Designing a helical minibinder against the thioesterase YigI

The site on YigI, a medium/long-chain acyl-CoA thioesterase from Pseudomonadota, posed a problem of mixed chemistry. Its strands and adjoining loops set acidic, basic and hydrophobic side chains close together, so a binder had to cover the nonpolar patches while accommodating charges of both signs. All structures and outcomes here were predicted by computer, and none was measured in an experiment.

Target sequence: MSDSNGISRERLEQALAHSTFAQLLGAELLEFAPGRVSLQVPSRPDLCQHHGYLHGAVVGFMVDSGCAWAAASMVGDVVTSEYKLNLLAPALGERLLCRAEVLKAGQRQAVCRADVFAVKDGQEKLVATGLATIARV

Starting binder sequence: VADEDDDDDEFRRGARQLQEEYDRRLRRLLAKNGGGISDEEAEELTEQYWRDLRRLAEAFDDDDDRRRRH

Computed backbone of the complex, before any changes:
Amino acid sequence: MSDSNGISRERLEQALAHSTFAQLLGAELLEFAPGRVSLQVPSRPDLCQHHGYLHGAVVGFMVDSGCAWAAASMVGDVVTSEYKLNLLAPALGERLLCRAEVLKAGQRQAVCRADVFAVKDGQEKLVATGLATIARV
Amino acid sequence: VADEDDDDDEFRRGARQLQEEYDRRLRRLLAKNGGGISDEEAEELTEQYWRDLRRLAEAFDDDDDRRRRH
Repeated sequence: MSDSNGISRERLEQALAHSTFAQLLGAELLEFAPGRVSLQVPSRPDLCQHHGYLHGAVVGFMVDSGCAWAAASMVGDVVTSEYKLNLLAPALGERLLCRAEVLKAGQRQAVCRADVFAVKDGQEKLVATGLATIARV
Repeated sequence: VADEDDDDDEFRRGARQLQEEYDRRLRRLLAKNGGGISDEEAEELTEQYWRDLRRLAEAFDDDDDRRRRH
């Protein structure tokens, strides 16, 4: 099936190349498919609280961006209307991995889920979940 | 007046209700366990949450299919 009005991976990568905030975090797009994306952020001391946990703001960025990118891949230009973050465990690991997908795409908005994992020694541990409403622009 | 905006709002309200139940279940586990939950407990609760949300989304997708068939 053709993916009408969704943005391409190349368009998203161009936007990321011009995003100084994404570059500051070291955010990398990994998987990209209509309605499903993943991204990662490396763990660095300057992103952690007291040398232990990645800041909740980094987790929030991944949920917000992951859900928005997943929605955009199906419907085009979007803006996040709201998201709810549930922090389940400390974000301890070598990097964070976010997997986001669209649950339902409507005419004016999409609802998306995201799971955030801390990756350590090749193992993924669920550390957060998110649910977002993403509005079409 | 029923249209696509009303369906979007109805789905979002249902999803919020499931999210609030997920929140309540998480808070109960944290209180019961003295502020922590095991990885297994977190994963099981989260899987049920996503199953419930996916079931909700499927119900609205089935409705959309019926409306598009004339």

The binder had 70 residues, so any higher residue number belongs to the target. Its acidic N-terminal stretch met the target loop around Arg108, and its first helix ran past target Glu82, Lys84 and Asn86. The second helix reached from Lys125 and Leu126 across Arg113 to Leu103 and Lys104. Each round applied substitutions to the template, meaning the best design so far, and was judged against it.

Round 1. E4R left the ranking essentially unchanged. Binder Glu4, in the N-terminal loop, rested against target Gln107, and arginine did the same. Neither formed a salt bridge, which may explain why reversing the charge mattered so little. The template kept Glu4.

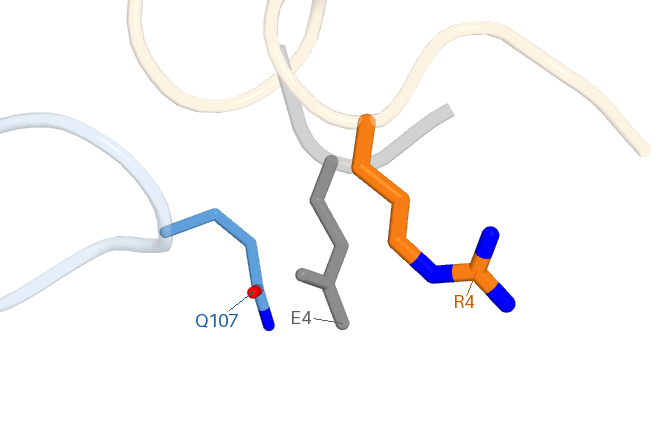
E4R beside target Gln107, with the old side chain in gray, the new one in orange and target residues in blue. Throughout, dashed lines are the polar contacts of just the one model drawn; only those that persist from model to model count as bonds in the text.

Round 2. R16Q+R54H ranked higher and became the template. In the first helix, Gln16 replaced a salt bridge to target Glu82 with a hydrogen bond. In the second, Arg54 had paired with target Glu101 but lay close to the like charge of Arg113, whereas His54 hydrogen-bonded to both and touched Leu103. Binder Gln19 also gained a hydrogen bond to Asn86, and Tyr22 settled against Thr129. Relief of repulsion was a plausible cause, although neither substitution was tested alone.

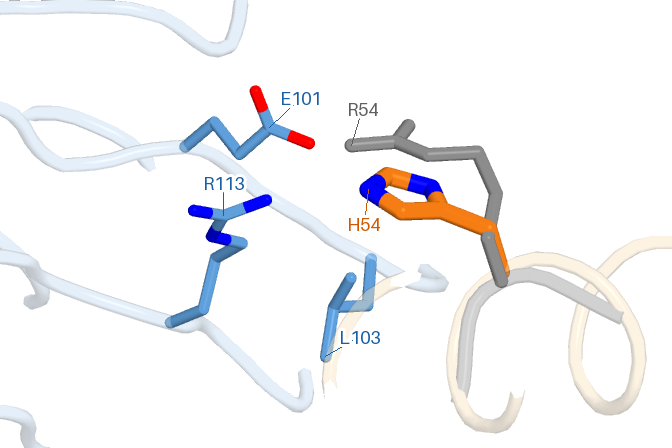
R54H with target Glu101, Leu103 and Arg113.

Round 3. With T46Y, predicted affinity decreased sharply, and the variant was dropped. Binder Thr46, in the second helix, had lain against target Leu126. The tyrosine variant could not be placed reliably on the target, so its contacts were unknown. A large aromatic ring may not have fitted the space that threonine occupied.

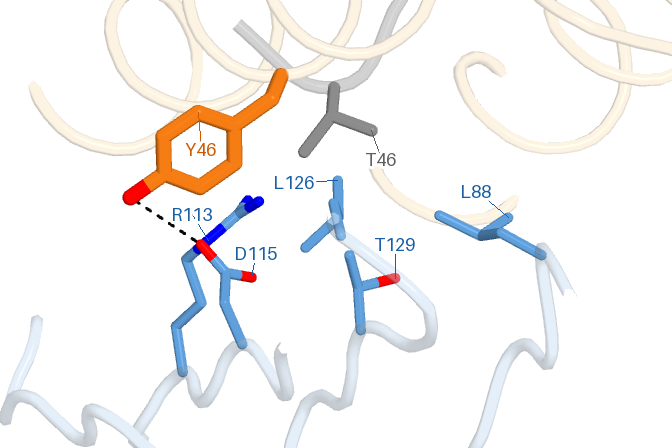
T46Y among target Leu88, Arg113, Asp115, Leu126 and Thr129.

Round 4. F11P+F60W ranked far lower and was set aside. Binder Phe11 in the first helix had covered target Leu103, Lys104 and Val111, while Phe60 in the second leaned on Lys104. No dependable binding geometry emerged. Proline would remove the ring and could disrupt the helix, and tryptophan might crowd the lysine, but the two effects could not be separated.

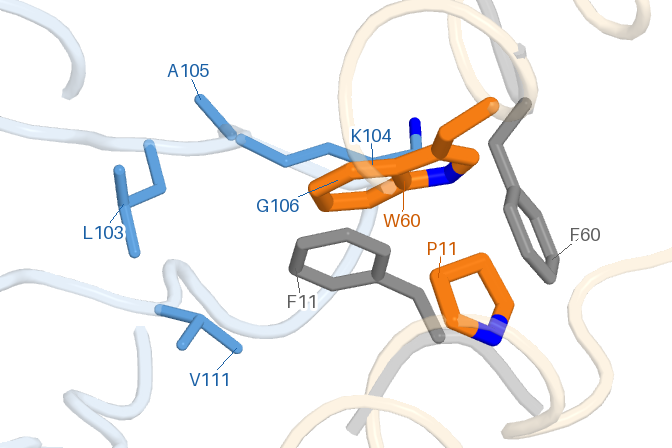
F11P+F60W, overlaid on the template's pose, with target Leu103, Lys104, Ala105, Gly106 and Val111.

Round 5. The predicted effect of D8Q+Y22N was strongly negative, so the template stood. Binder Asp8, early in the first helix, had nestled against target Gly106 and Gln109 and hydrogen-bonded to the backbone of Gln107 and Arg108. Farther along, Tyr22 had contacted Asn86 and hydrogen-bonded to Thr129. The variant's position on the target was uncertain. Losing either the carboxylate or the long reach of the phenol could have been responsible.

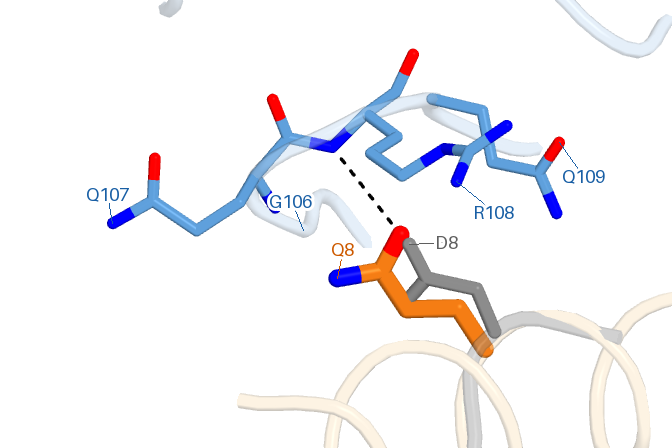
D8Q at the target segment Gly106, Gln107, Arg108 and Gln109.

Round 6. F11D decreased predicted affinity steeply and was rejected. Again no trustworthy complex resulted, and this time binder position 11 was the sole change. Target Leu103, Val111 and the aliphatic stem of Lys104 offered a nonpolar surface, suited to a phenyl ring but probably costly for a short carboxylate to cover. The loss of that ring might also have sufficed to explain round 4.

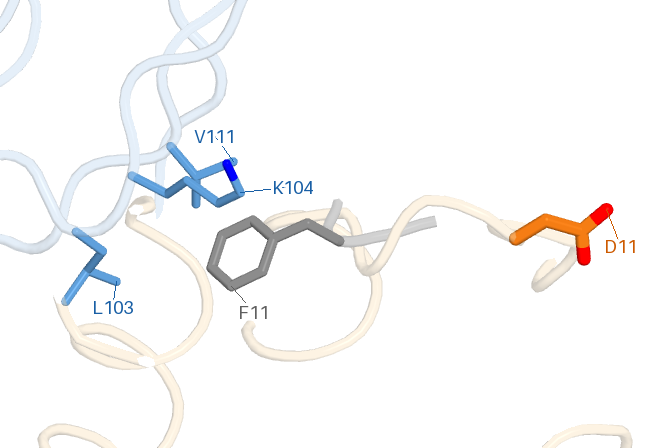
F11D, overlaid on the template's pose, with target Leu103, Lys104 and Val111.

Round 7. D8N ranked far below the template and was discarded. Asparagine is almost the same size as aspartate, yet the variant found no well-defined placement. This pointed to the carboxylate of binder Asp8 itself. A charged acceptor suits the backbone NH groups of a loop such as the target's Gln107 and Arg108, and a neutral amide probably engaged them less well.

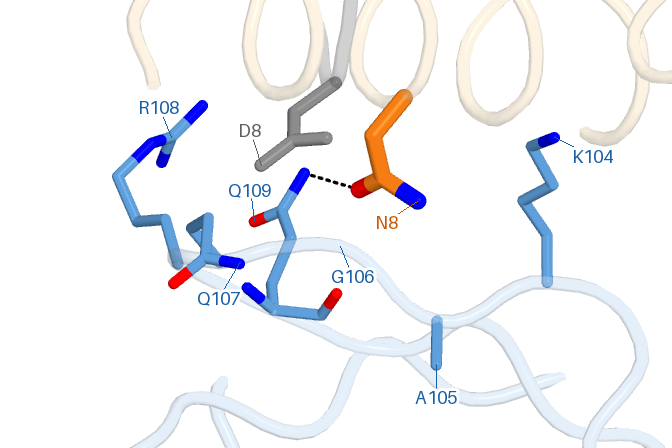
D8N beside the target stretch from Lys104 to Gln109.

Round 8. For R12E, the predicted effect was negative, and Arg12 stayed. This first-helix residue had formed a salt bridge with target Glu82 and touched Thr133. Glutamate hydrogen-bonded to Gln109 and Thr133 but put a negative charge next to Glu82, and the salt bridge from binder Asp61 to Lys104 also disappeared. The new hydrogen bonds apparently did not offset the repulsion and lost pairing.

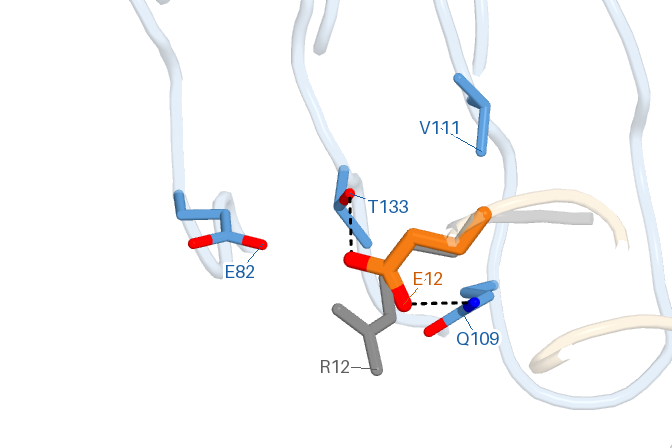
R12E with target Glu82, Gln109, Val111 and Thr133.

Round 9. H54L ranked lower and was not kept. Binder His54 had linked target Glu101 and Arg113 through hydrogen bonds, while leucine could make none and only grazed Leu103. Despite that hydrophobic neighbor, the position seemed to call for a polar side chain able to serve the charged residues beside it.

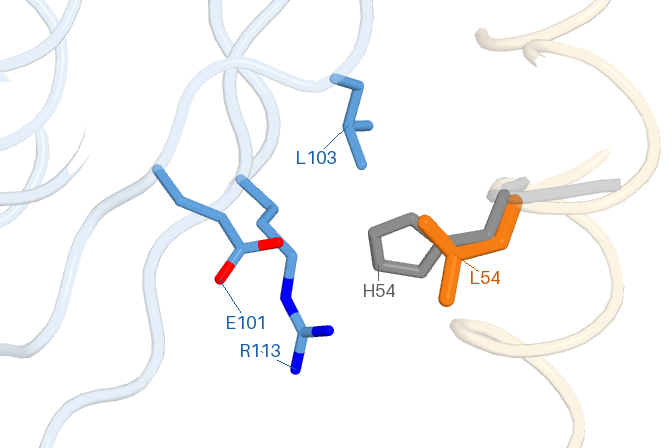
H54L with target Glu101, Leu103 and Arg113.

Round 10. Predicted affinity increased with D5E+D39Q, and both substitutions entered the template. In the N-terminal loop, Glu5 preserved the contact and salt bridge that Asp5 had made with target Arg108. In the second helix, Gln39 gave up a salt bridge to Lys125 but stayed against it and added a hydrogen bond to the Leu126 backbone. That bond may have been worth more than an exposed ion pair, though the longer reach of Glu5 could also have contributed.

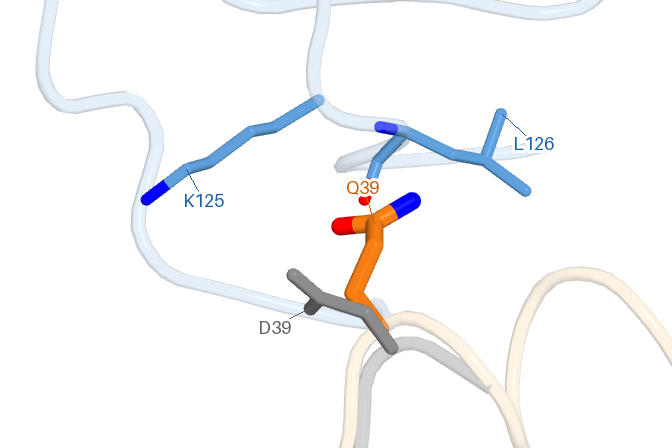
D39Q with target Lys125 and Leu126.

Round 11. L26P+L53M ranked about level with the template and was not adopted. Binder Leu26 in the first helix had touched target Asn86 and Leu88, whereas proline held no lasting contact. In the second helix, Met53 kept the contact with Leu103 and extended to Leu131. Elsewhere, binder Asp6 paired with Arg108 and Glu43 engaged Leu126, while Gln19 and Tyr22 lost hydrogen bonds and Glu5 drew back somewhat from Arg108. Gains and losses may have cancelled.

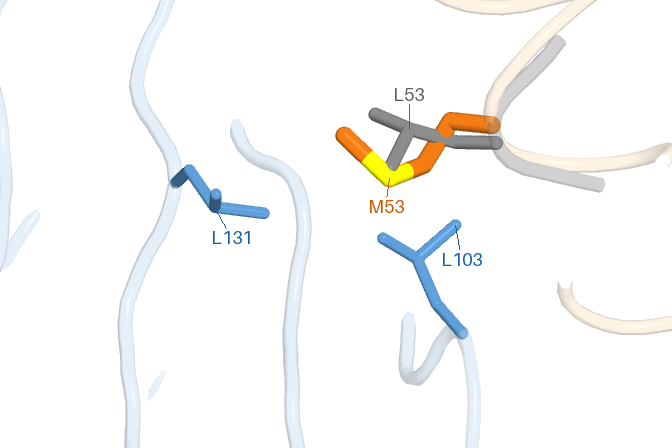
L53M with target Leu103 and Leu131.

Round 12. E43R had no clear predicted effect, and the template was retained. Binder Glu43, in the second helix, had only brushed target Leu126. Arginine reached the backbone of Glu124 and formed a hydrogen bond, but such a bond from a flexible side chain at the edge of the interface was probably worth little.

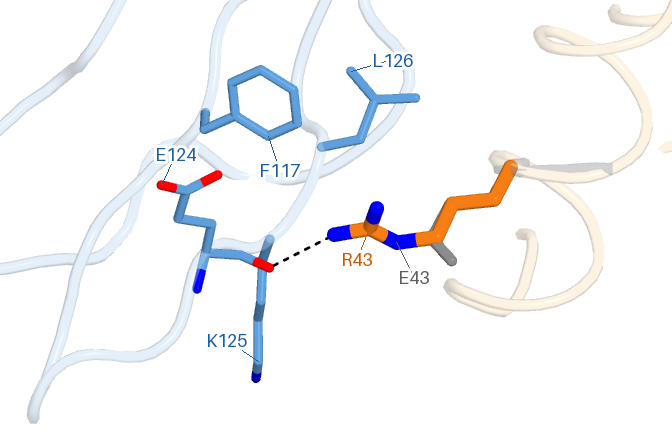
E43R with target Phe117, Glu124, Lys125 and Leu126.

Round 13. A15V+H54F ranked much lower and went no further. Binder Ala15, in the first helix, had made slight contact with target Val111 and Leu131, and His54 in this template hydrogen-bonded to Glu101 and lay against Leu103. The modelled complex was too uncertain to interpret. Phenylalanine, like leucine earlier, could not supply the hydrogen bond, but branched valine might also have crowded the interface or weakened the helix.

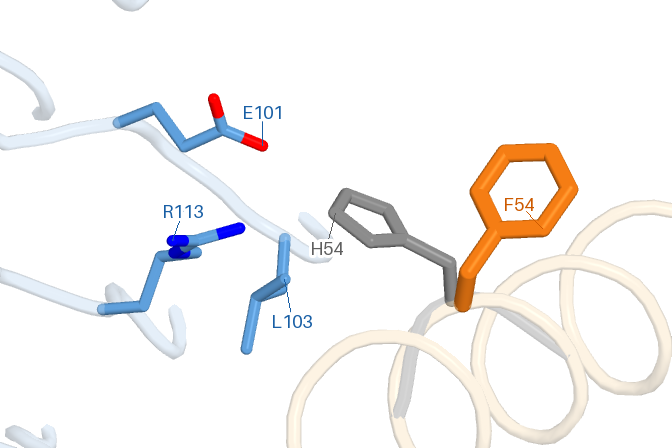
H54F, overlaid on the template's pose, with target Glu101, Leu103 and Arg113.

Round 14. D8N+D9I brought a large decrease in predicted affinity and was abandoned. Binder Asn8 hydrogen-bonded only to the backbone of target Gln109, losing the hold of Asp8 on Gly106 and Arg108. Asp9 had scarcely met Gln109, and Ile9 found no stable partner. Farther along the helix, Gln16 and Gln19 lost their hydrogen bonds and Tyr22 left Thr129, although Trp50 in the second helix gained contact with Leu131. Given round 7, D8N alone could account for the decline.

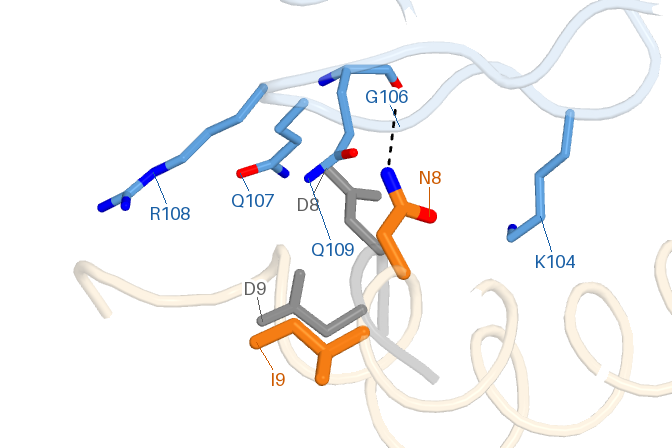
D8N+D9I with target Lys104, Gly106, Gln107, Arg108 and Gln109.

Round 15. The predicted effect of W50R was positive, and it was carried forward. Binder Trp50, in the second helix, had covered target Arg113, Asp115 and Thr129 and hydrogen-bonded to Asp115. Arginine retained only the contact with Arg113, a like charge. Binder Glu43 gained contact with Leu126 and Leu53 with Leu131, while Gln19 and Tyr22 lost hydrogen bonds and Leu26 left Asn86. Removing the bulky indole may have let the second helix settle, but the contacts did not clearly explain the gain.

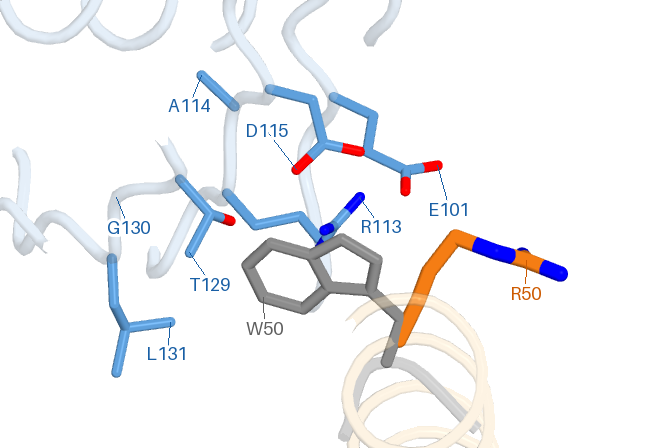
W50R with target Glu101, Arg113, Ala114, Asp115, Thr129, Gly130 and Leu131.

Round 16. E43R, applied to the new template, left predicted affinity about where it was. Binder Arg43 touched target Leu126, as Glu43 now did, and again hydrogen-bonded to the Glu124 backbone, while Arg12 lost its salt bridge to Glu82. Position 43 appeared to accept either charge, and glutamate remained.

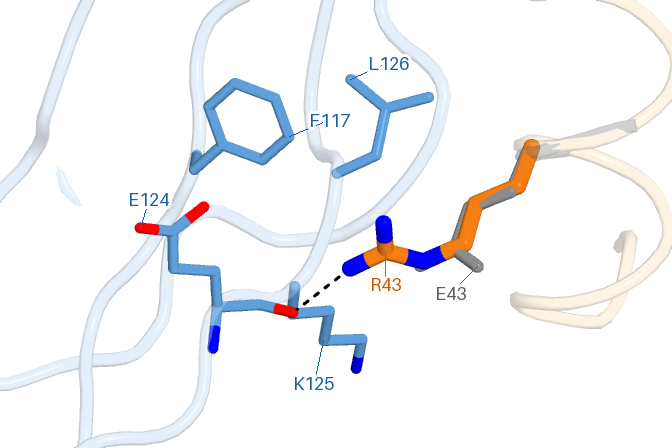
E43R near target Phe117, Glu124, Lys125 and Leu126.

Round 17. R12Q+Y49H ranked neither clearly higher nor lower, so the template held. Binder Gln12 exchanged the salt bridge with target Glu82 for hydrogen bonds to Glu82 and Thr133, and Gln19 regained its bond to Asn86. Tyr49 in the second helix had only skimmed Thr129 and Leu131, and histidine made no persistent contact. Together with round 8, this suggested that position 12 could do without a positive charge but was poorly served by a negative one.

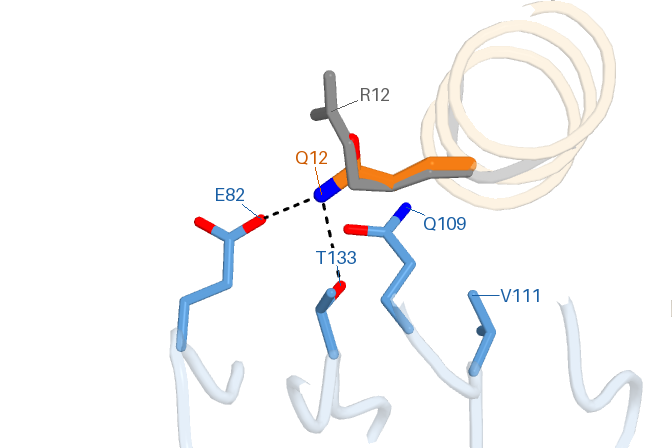
R12Q with target Glu82, Gln109, Val111 and Thr133.

The best design was the template from round 15, carrying D5E+R16Q+D39Q+W50R+R54H. It ranked far higher than the starting binder, and its interface was predicted with confidence.

Final binder sequence: VADEEDDDDEFRRGAQQLQEEYDRRLRRLLAKNGGGISQEEAEELTEQYRRDLHRLAEAFDDDDDRRRRH

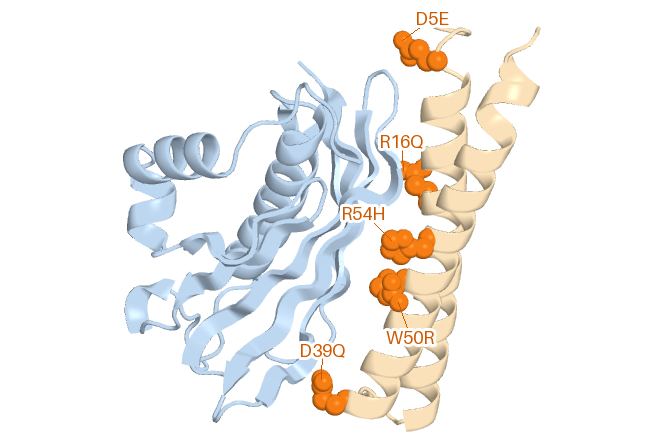
The final complex, with the target in pale blue, the binder in pale orange and side chains that differ from the start as orange spheres.

The predictions favored, above all, an aspartate at binder position 8, which in the final model engaged the backbone of target Gln107 and Arg108 and also formed a salt bridge with Arg108. They likewise favored phenylalanine at 11 over target Leu103, Lys104 and Val111, and the compact threonine at 46 against Leu126 and Thr129. An amide at 8, an acid or proline at 11 and tyrosine at 46 all accompanied large predicted losses.

Near the target's acidic residues, the predictions favored hydrogen-bond donors, not necessarily charged ones: arginine or glutamine at 12 and glutamine at 16 facing Glu82, and histidine at 54 facing Glu101. An acid at 12 and a nonpolar residue at 54 were choices to avoid. Arginine was preferred to tryptophan at 50, for unclear reasons, and Glu5 and Gln39 were supported only as a pair. Binder Asp23 paired with target Lys84, and Asp61 and Asp64 with Lys104, though none was varied. Positions 4 and 43 accepted either charge with little predicted effect.